# Fitting a minibinder to a Pvc16 N-terminal domain

How can a small helical protein cover a surface where greasy side chains, strand backbone and charged groups lie side by side? That is the problem posed by this site on the Pvc16 N-terminal domain-containing protein from Olavius algarvensis associated proteobacterium Delta 3. All structures and binding changes here are computed, not measured.

Target sequence: MTLDGVSSSLRNLLEMKYLEKYGGLDGFSFRVFTTEDFKPKTVNHVSLFLYRIDVDASRRHYEYSPTEDTAASVALGLHLHYILTVWSGNAIGEHLMLSRCIEILDEFAIISGSLLAENAIWRDTDAIRICMESMTNEDILRLWDSFEPAYHLSIPYLIRPVRLTAIEKHETPYVETYTNIYVPGASI

Starting binder, 68 residues: SKEETESAFLLLISGEDLEEAKRVFSNYSKEELKKYYDEFIKRYGFALGDDLKKVLKEEFEKFLKEIS

The predicted pose of the binder on its target:
């Protein structure tokens, strides 16, 4: 699992499902932003920006006990915080596009297999959960103080990498035949 | 690759499967690993915060000492 892989999967999901649902991209580019991509005159973009990486500290601490042989299933312990932003010269157009993107992400609460970015490293059991979360206006505005342009309406999302224990491996060009070894949260 | 080492850095951050992280790192020179580490921090350091950057740095330096 990689951060580029998660970000690319989210962008690809939005773009692909938008195109499928609406017949075109309405002149918008769907992009993963870095801090340097936040420019005052950005228009006709749908942006995803990873602004915070958290680890469940109780889970990391708990699972690192040297007296317990519980080496973590803890790819599940990463919390990836994104903001979704629409950049247009038109406030009503921004709200419409934002509403459409929210609807898509709401429909796809978990993605795995072929919905994950192909050019990234994934275990067969890897999936990502997509959840809208709350931020106060104070917290959102404080985040936007880090960016060059003024505040744009943005929607916070929590992305959690997870492992699905009952998912069969999808067919790939290369197949290994081994006895299945159960290892919590790892592919060996 | 840069992508493989990024995956290993996330294992160090989460504390998941540190043996897999060590296996990945063993495929690269010390100089290559330091380059990939610096690029990872440049790109994602804003999002990690000070506590996770410290954890990553400590675990990574610990590994570099083990291979010297």
């Amino acid at each position: 699992m990689t951060l580029d892989g998660v970000s690319s999967s989210l962008r690809n999901l939005l773009e692909m499902k938008y195109l499928e649902k609406y017949g075109g991209l309405d002149g918008f580019s769907f992009r993963v932003f870095t801090t340097e991509d936040f420019k005052p005159k950005t228009v006709n973009h749908v942006s995803l920006f990873l602004y915070r990486i958290d680890v469940d500290a109780s889970r990391r601490h708990y699972e690192y006990s040297p007296t317990e042989d519980t080496a973590a299933s803890v790819a599940l312990g990463l919390h990836l915080h994104y903001i979704l932003t629409v950049w247009s010269g038109n406030a009503i157009g921004e709200h419409l596009m934002l509403s459409r993107c929210i609807e898509i992400l709401d429909e796809f609460a978990i993605i795995s297999g072929s919905l994950l970015a192909e050019n990234a490293i994934w275990r067969d059991t890897d999936a990502i959960r997509i959840c809208m979360e709350s931020m106060t206006n104070e917290d959102i505005l404080r985040l936007w103080d880090s960016f060059e342009p003024a505040y744009h309406l943005s929607i916070p999302y929590l992305i959690r990498p997870v492992r699905l224990t009952a998912i069969e491996k999808h067919e790939t060009p290369y197949v290994e035949t081994y006895t299945n070894i159960y290892v919590p949260g790892a592919s060996i | 690759s840069k992508e493989e080492t990024e995956s290993a850095f996330l294992l160090l951050i989460s504390g998941e499967d540190l043996e897999e992280a060590k296996r990945v790192f063993s495929n690269y020179s010390k100089e290559e690993l330091k380059k990939y580490y610096d690029e990872f921090i440049k790109r994602y350091g804003f999002a990690l915060g000070d506590d996770l950057k410290k954890v990553l740095k400590e675990e990574f330096e610990k590994f570099l000492k083990e291979i010297s």

Each candidate is made from the parent, the best design so far, and compared with it. Replacements carry forward only when a candidate becomes the parent.

## 1. Glu6 to Pro

What's the verdict on Glu6 to Pro, in the binder's first helix?

Prediction: Unfavourable, with much weaker binding. Glu6 lies against target Thr2 and hydrogen-bonds to the backbone of Leu3 and Asp4. Proline keeps none of this, and the binder shifts position. It may also distort the helix.

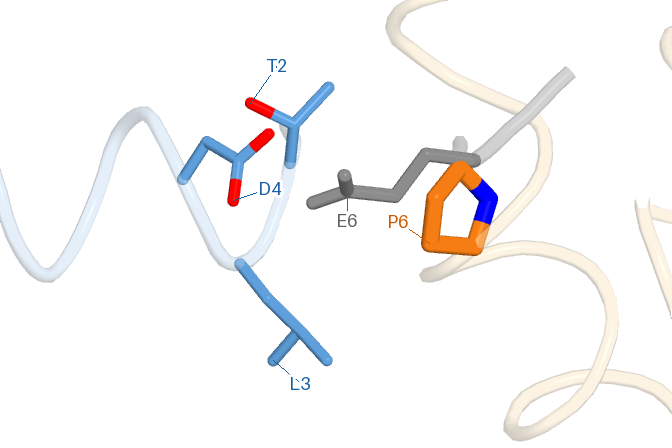
Glu6 to Pro, with the old side chain gray, the new one orange, and target Thr2, Leu3 and Asp4 blue. Throughout, dashed lines are the polar contacts of just the one model drawn; the text counts only contacts that most of the models share.

## 2. Ala47 to Arg

Verdict on Ala47 to Arg, in helix 3?

Prediction: Detrimental. Alanine fits against the target strand from Leu50 to Ile53. Arginine keeps the backbone hydrogen bond to Ile53 and adds bonds to target Thr35 and Leu50, but loses Arg52, while binder Glu16 loses its salt bridges. Its bulk probably disturbs the wider fit.

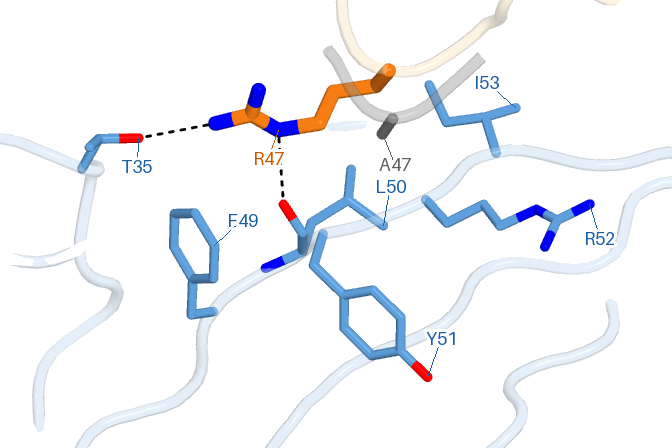
Ala47 to Arg beside target Thr35 and Phe49 through Ile53.

## 3. Phe46 to Met

Would Phe46 to Met, in helix 3, help or hurt the interaction?

Prediction: Neither, really. The ring touches target Thr35, Phe49, Tyr51, Leu143 and Ser146, whereas methionine finds no lasting partner. The contacts do not explain why this loss is tolerated.

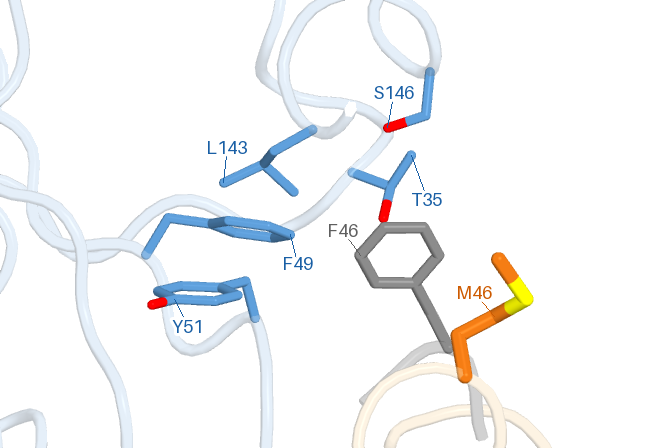
Phe46 to Met with target Thr35, Phe49, Tyr51, Leu143 and Ser146.

## 4. Leu11 to Met

Before Leu11 to Met goes on an order sheet, does it hurt binding?

Prediction: No, it actually helps, and this candidate becomes the parent. Either side chain in helix 1 only grazes target Arg123. Binder Asp17 gains a salt bridge to target Arg163 as binder Glu16 loses one to Arg123, so the benefit may be indirect.

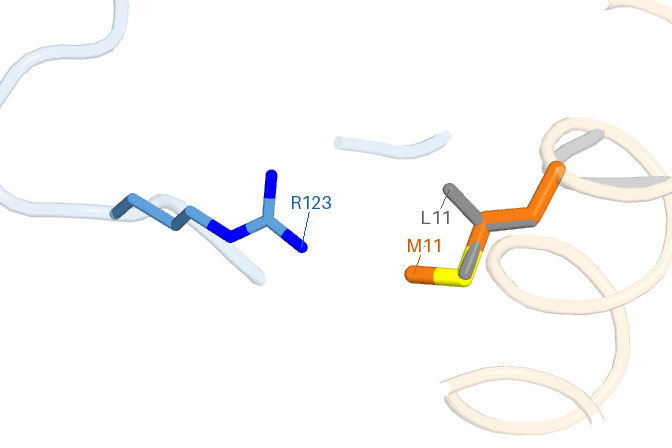
Leu11 to Met near target Arg123.

## 5. Phe46 to Tyr

Is the Phe46 to Tyr candidate worth pursuing?

Prediction: No, on this parent it binds far worse. Tyrosine adds just a hydroxyl to the ring that meets target Thr35 and Phe49, yet no reliable bound arrangement emerges, leaving no contacts to explain the result.

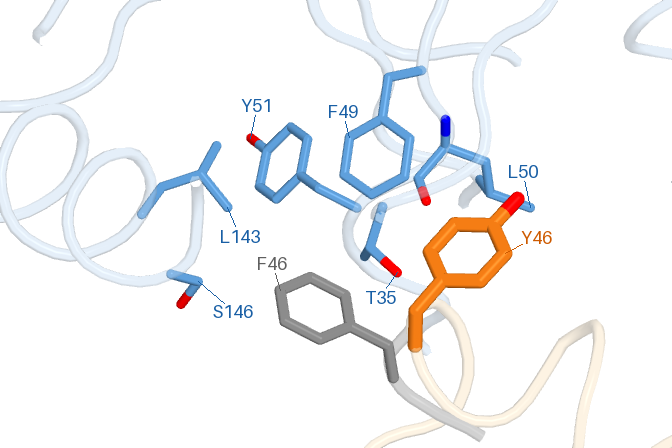
Phe46 to Tyr laid onto the parent's pose, near target Thr35, Phe49, Leu50 and Tyr51.

## 6. Phe46 to Gln and Leu48 to Ile

After Phe46 to Gln and Leu48 to Ile, does the binder attach better?

Prediction: No, it attaches much less well. Glutamine trades the ring's broad packing for a brush with target Thr35, and binder Ala47 loses target Leu50 and Tyr51. In the adjoining loop, isoleucine still meets target Ile53. Lost packing is a plausible cause, but neither replacement is isolated.

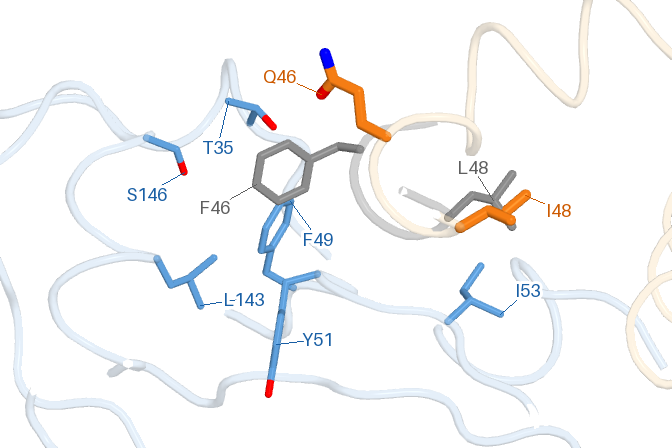
Phe46 to Gln and Leu48 to Ile near target Thr35, Phe49, Tyr51 and Ile53.

## 7. Leu48 to Tyr

What's the verdict on Leu48 to Tyr?

Prediction: Strongly unfavourable. Tyrosine keeps the loop's contact with target Ile53, but binder Phe46 loses target Thr35, Leu143 and Ser146 while picking up Leu50. The larger side chain may unseat its neighbour.

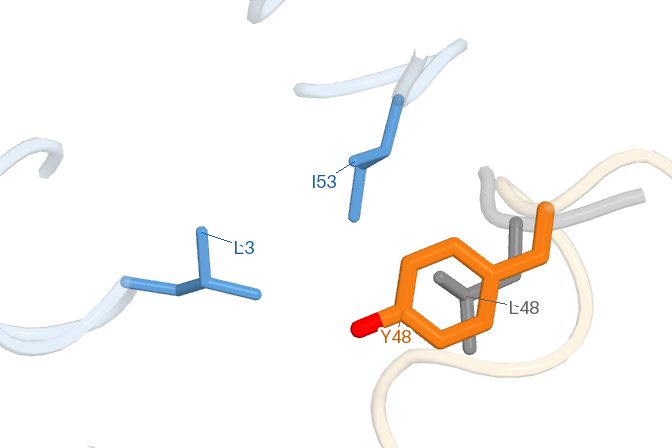
Leu48 to Tyr with target Leu3 and Ile53.

## 8. Thr5 to Val and Leu52 to Val

Verdict on Thr5 to Val together with Leu52 to Val?

Prediction: Beneficial, and both enter the parent. Position 5, in helix 1, has no lasting target contact either way. In helix 4, position 52 moves its packing from target Ile53 and Val55 toward Asp54. Binder Tyr44 now bonds to the side chain of target Asp4 instead of its backbone, and binder Phe46 leaves target Tyr51 and Leu143. The smaller Val52 may let the interface resettle, though the credit cannot be divided.

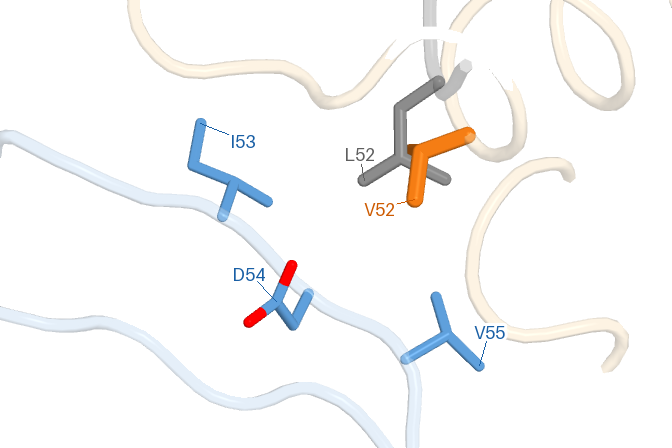
Leu52 to Val beside target Ile53, Asp54 and Val55.

## 9. Phe46 to Tyr

Would Phe46 to Tyr help or hurt on this parent?

Prediction: Help, and Tyr46 joins the parent. The ring keeps target Thr35 and Phe49, adds packing against Leu50 and hydrogen-bonds to that residue's backbone. The same replacement fares badly in candidate 5, so one or both new valines presumably allow a seating that suits the hydroxyl.

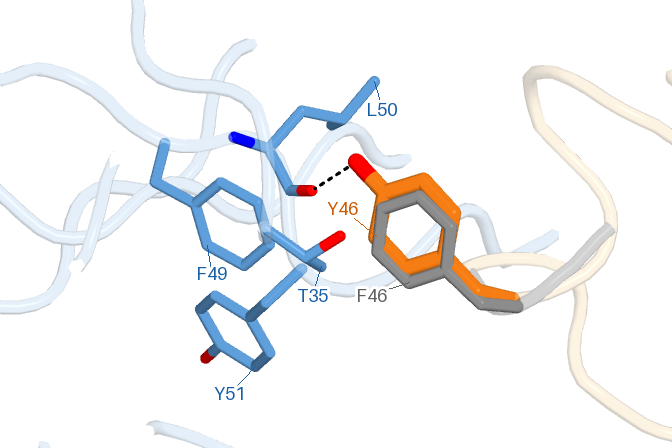
Phe46 to Tyr with target Thr35, Phe49, Leu50 and Tyr51.

## 10. Ser14 to Ala

Does Ser14 to Ala, in helix 1, hurt binding?

Prediction: No, it's essentially neutral. Serine only skims target Leu76 and Leu78, and alanine skims these and Val55. The serine hydroxyl seems to contribute little at this greasy patch.

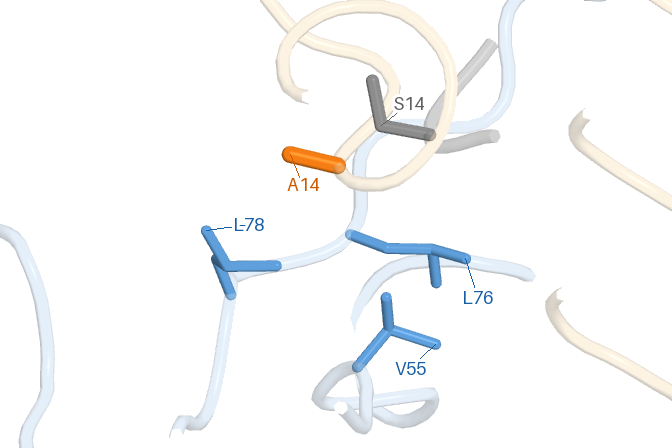
Ser14 to Ala near target Val55, Leu76 and Leu78.

## 11. Lys34 to Arg

Is Lys34 to Arg worth pursuing?

Prediction: Not for binding, which is about unchanged. This helix 3 position stays positively charged, and neither side chain engages the target.

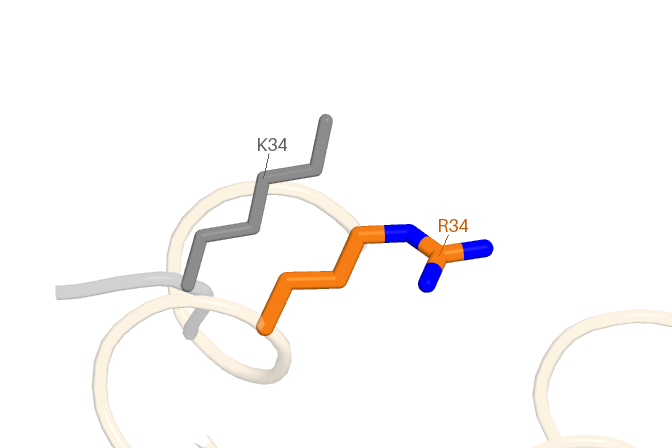
Lys34 to Arg, with no target residue close enough to draw.

## 12. Gly49 to Asn

After Gly49 to Asn, does the binder attach better than before?

Prediction: No, about as before. The loop glycine hardly meets the target, while asparagine makes a backbone hydrogen bond with target Ile53 and also bonds to Asp54. The cost of stripping water from these polar groups may cancel the gain.

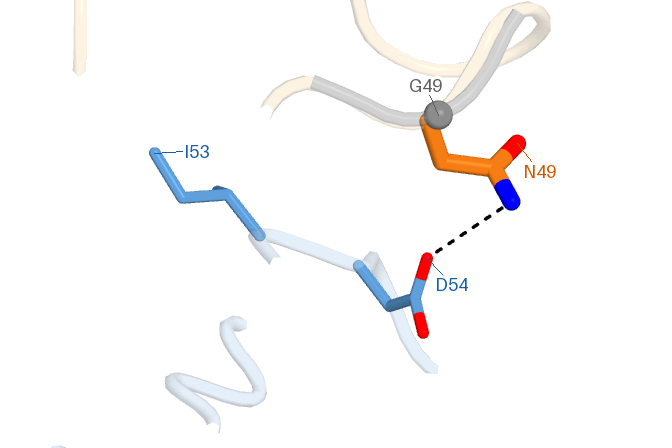
Gly49 to Asn beside target Ile53 and Asp54.

## 13. Asp17 to Phe and Ala47 to Ile

What's the verdict on Asp17 to Phe with Ala47 to Ile?

Prediction: Unfavourable, with far weaker binding. In the loop after helix 1, phenylalanine rests on target Arg163 but cannot replace aspartate's salt bridges to Arg123 and Arg163. Isoleucine keeps the backbone bond to target Ile53, but binder Tyr46 loses target Phe49 and its bond to Leu50. Lost charge pairing and crowding could both contribute.

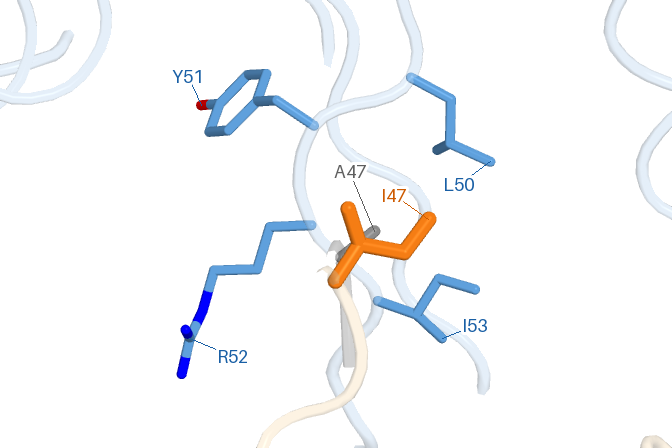
Ala47 to Ile against target Leu50 through Ile53.

## 14. Ser7 to Phe and Arg43 to His

Verdict on Ser7 to Phe plus Arg43 to His?

Prediction: Detrimental. In helix 1, phenylalanine exchanges serine's hydrogen bond to the target Met1 backbone for packing against Met1, Thr2, Leu3 and Leu78. In helix 3, histidine drops the salt bridge to target Asp4. The binder moves, and the added packing apparently fails to compensate, though either replacement could be responsible.

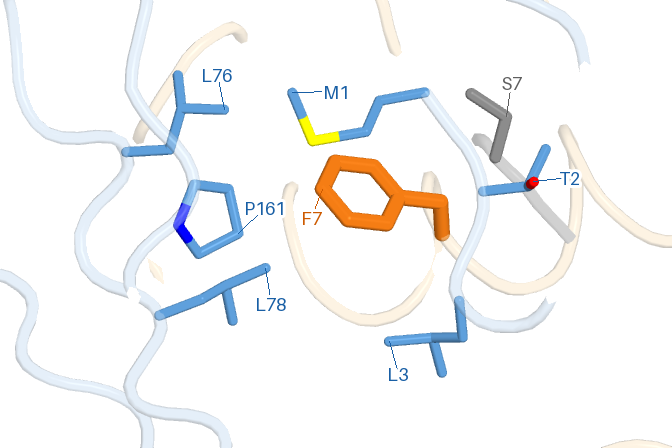
Ser7 to Phe near target Met1, Thr2, Leu3 and Leu78.

## 15. Tyr46 to Glu and Lys62 to Asn

Would Tyr46 to Glu with Lys62 to Asn help or hurt?

Prediction: Hurt. Glutamate merely brushes target Thr35 and Tyr51, giving up the ring's packing and its bond to Leu50. Position 62, in helix 4, makes no lasting contact in either form, so position 46 is the likelier, though unproven, cause.

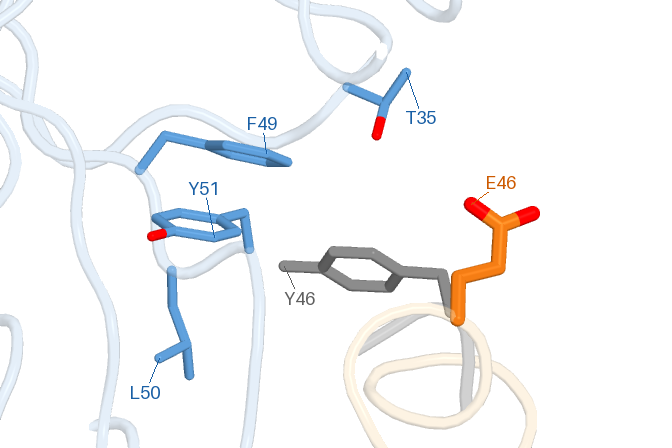
Tyr46 to Glu with target Thr35, Phe49, Leu50 and Tyr51.

## 16. Glu3 to Lys

Does Glu3 to Lys, early in helix 1, hurt binding?

Prediction: No, it's essentially neutral. Glutamate lightly touches target Thr2 and Ile121. Lysine pairs with target Asp4, bonds to the Asn119 backbone and lies against Ile121. Contacts made by a flexible side chain near the binder's end may be worth little.

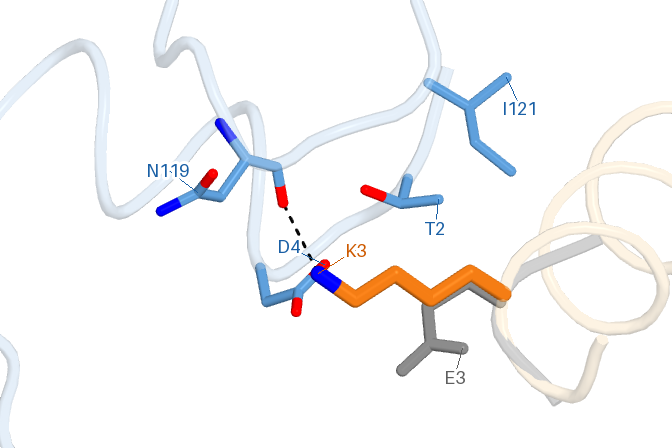
Glu3 to Lys near target Thr2, Asp4, Asn119 and Ile121.

## 17. Tyr44 to Trp

Is Tyr44 to Trp, in helix 3, worth pursuing?

Prediction: Not for binding; it stays about the same. Both rings cover target Leu3 and Leu50. Tryptophan leans on target Asp4 where tyrosine hydrogen-bonds to it, apparently an even exchange.

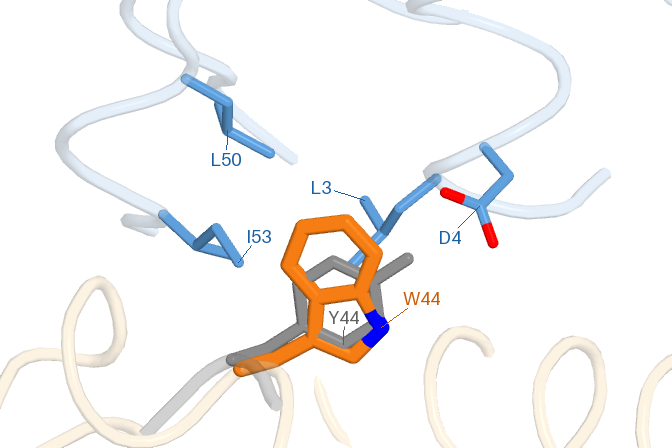
Tyr44 to Trp with target Leu3, Asp4, Leu50 and Ile53.

## What does this target want from a binder?

The best design is candidate 9, carrying Thr5 to Val, Leu11 to Met, Phe46 to Tyr and Leu52 to Val. It is predicted to bind far better than the start, with a confidently modelled interface.

Final sequence: SKEEVESAFLMLISGEDLEEAKRVFSNYSKEELKKYYDEFIKRYGYALGDDVKKVLKEEFEKFLKEIS

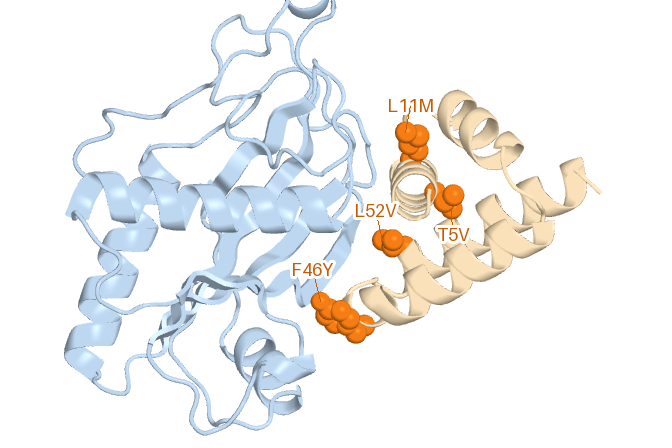
The final complex, with the target pale blue, the binder pale orange and the changed side chains as orange spheres.

The predictions favour a close fit along the target strand from Phe49 to Val55. On the binder, that means a small Ala47 bonded backbone to backbone with target Ile53, an aliphatic Leu48, and Tyr46 provided it accompanies the Val5 and Val52 pair. Binder Leu10, Phe40 and an aromatic residue at 44 cover target Leu3.

Around this core, the favoured design keeps polar partners: binder Asp17 for target Arg123 and Arg163, binder Arg43 for target Asp4, and binder Ser7 for the target Met1 backbone. The evidence for these comes from contacts and paired replacements, so it is less certain.

The predictions disfavour proline at binder position 6, bulky side chains at 47 and tyrosine at 48, and probably glutamine or glutamate at 46. Extra contacts at 3 or 49 bring no clear gain, and a replacement's value can reverse when the parent changes.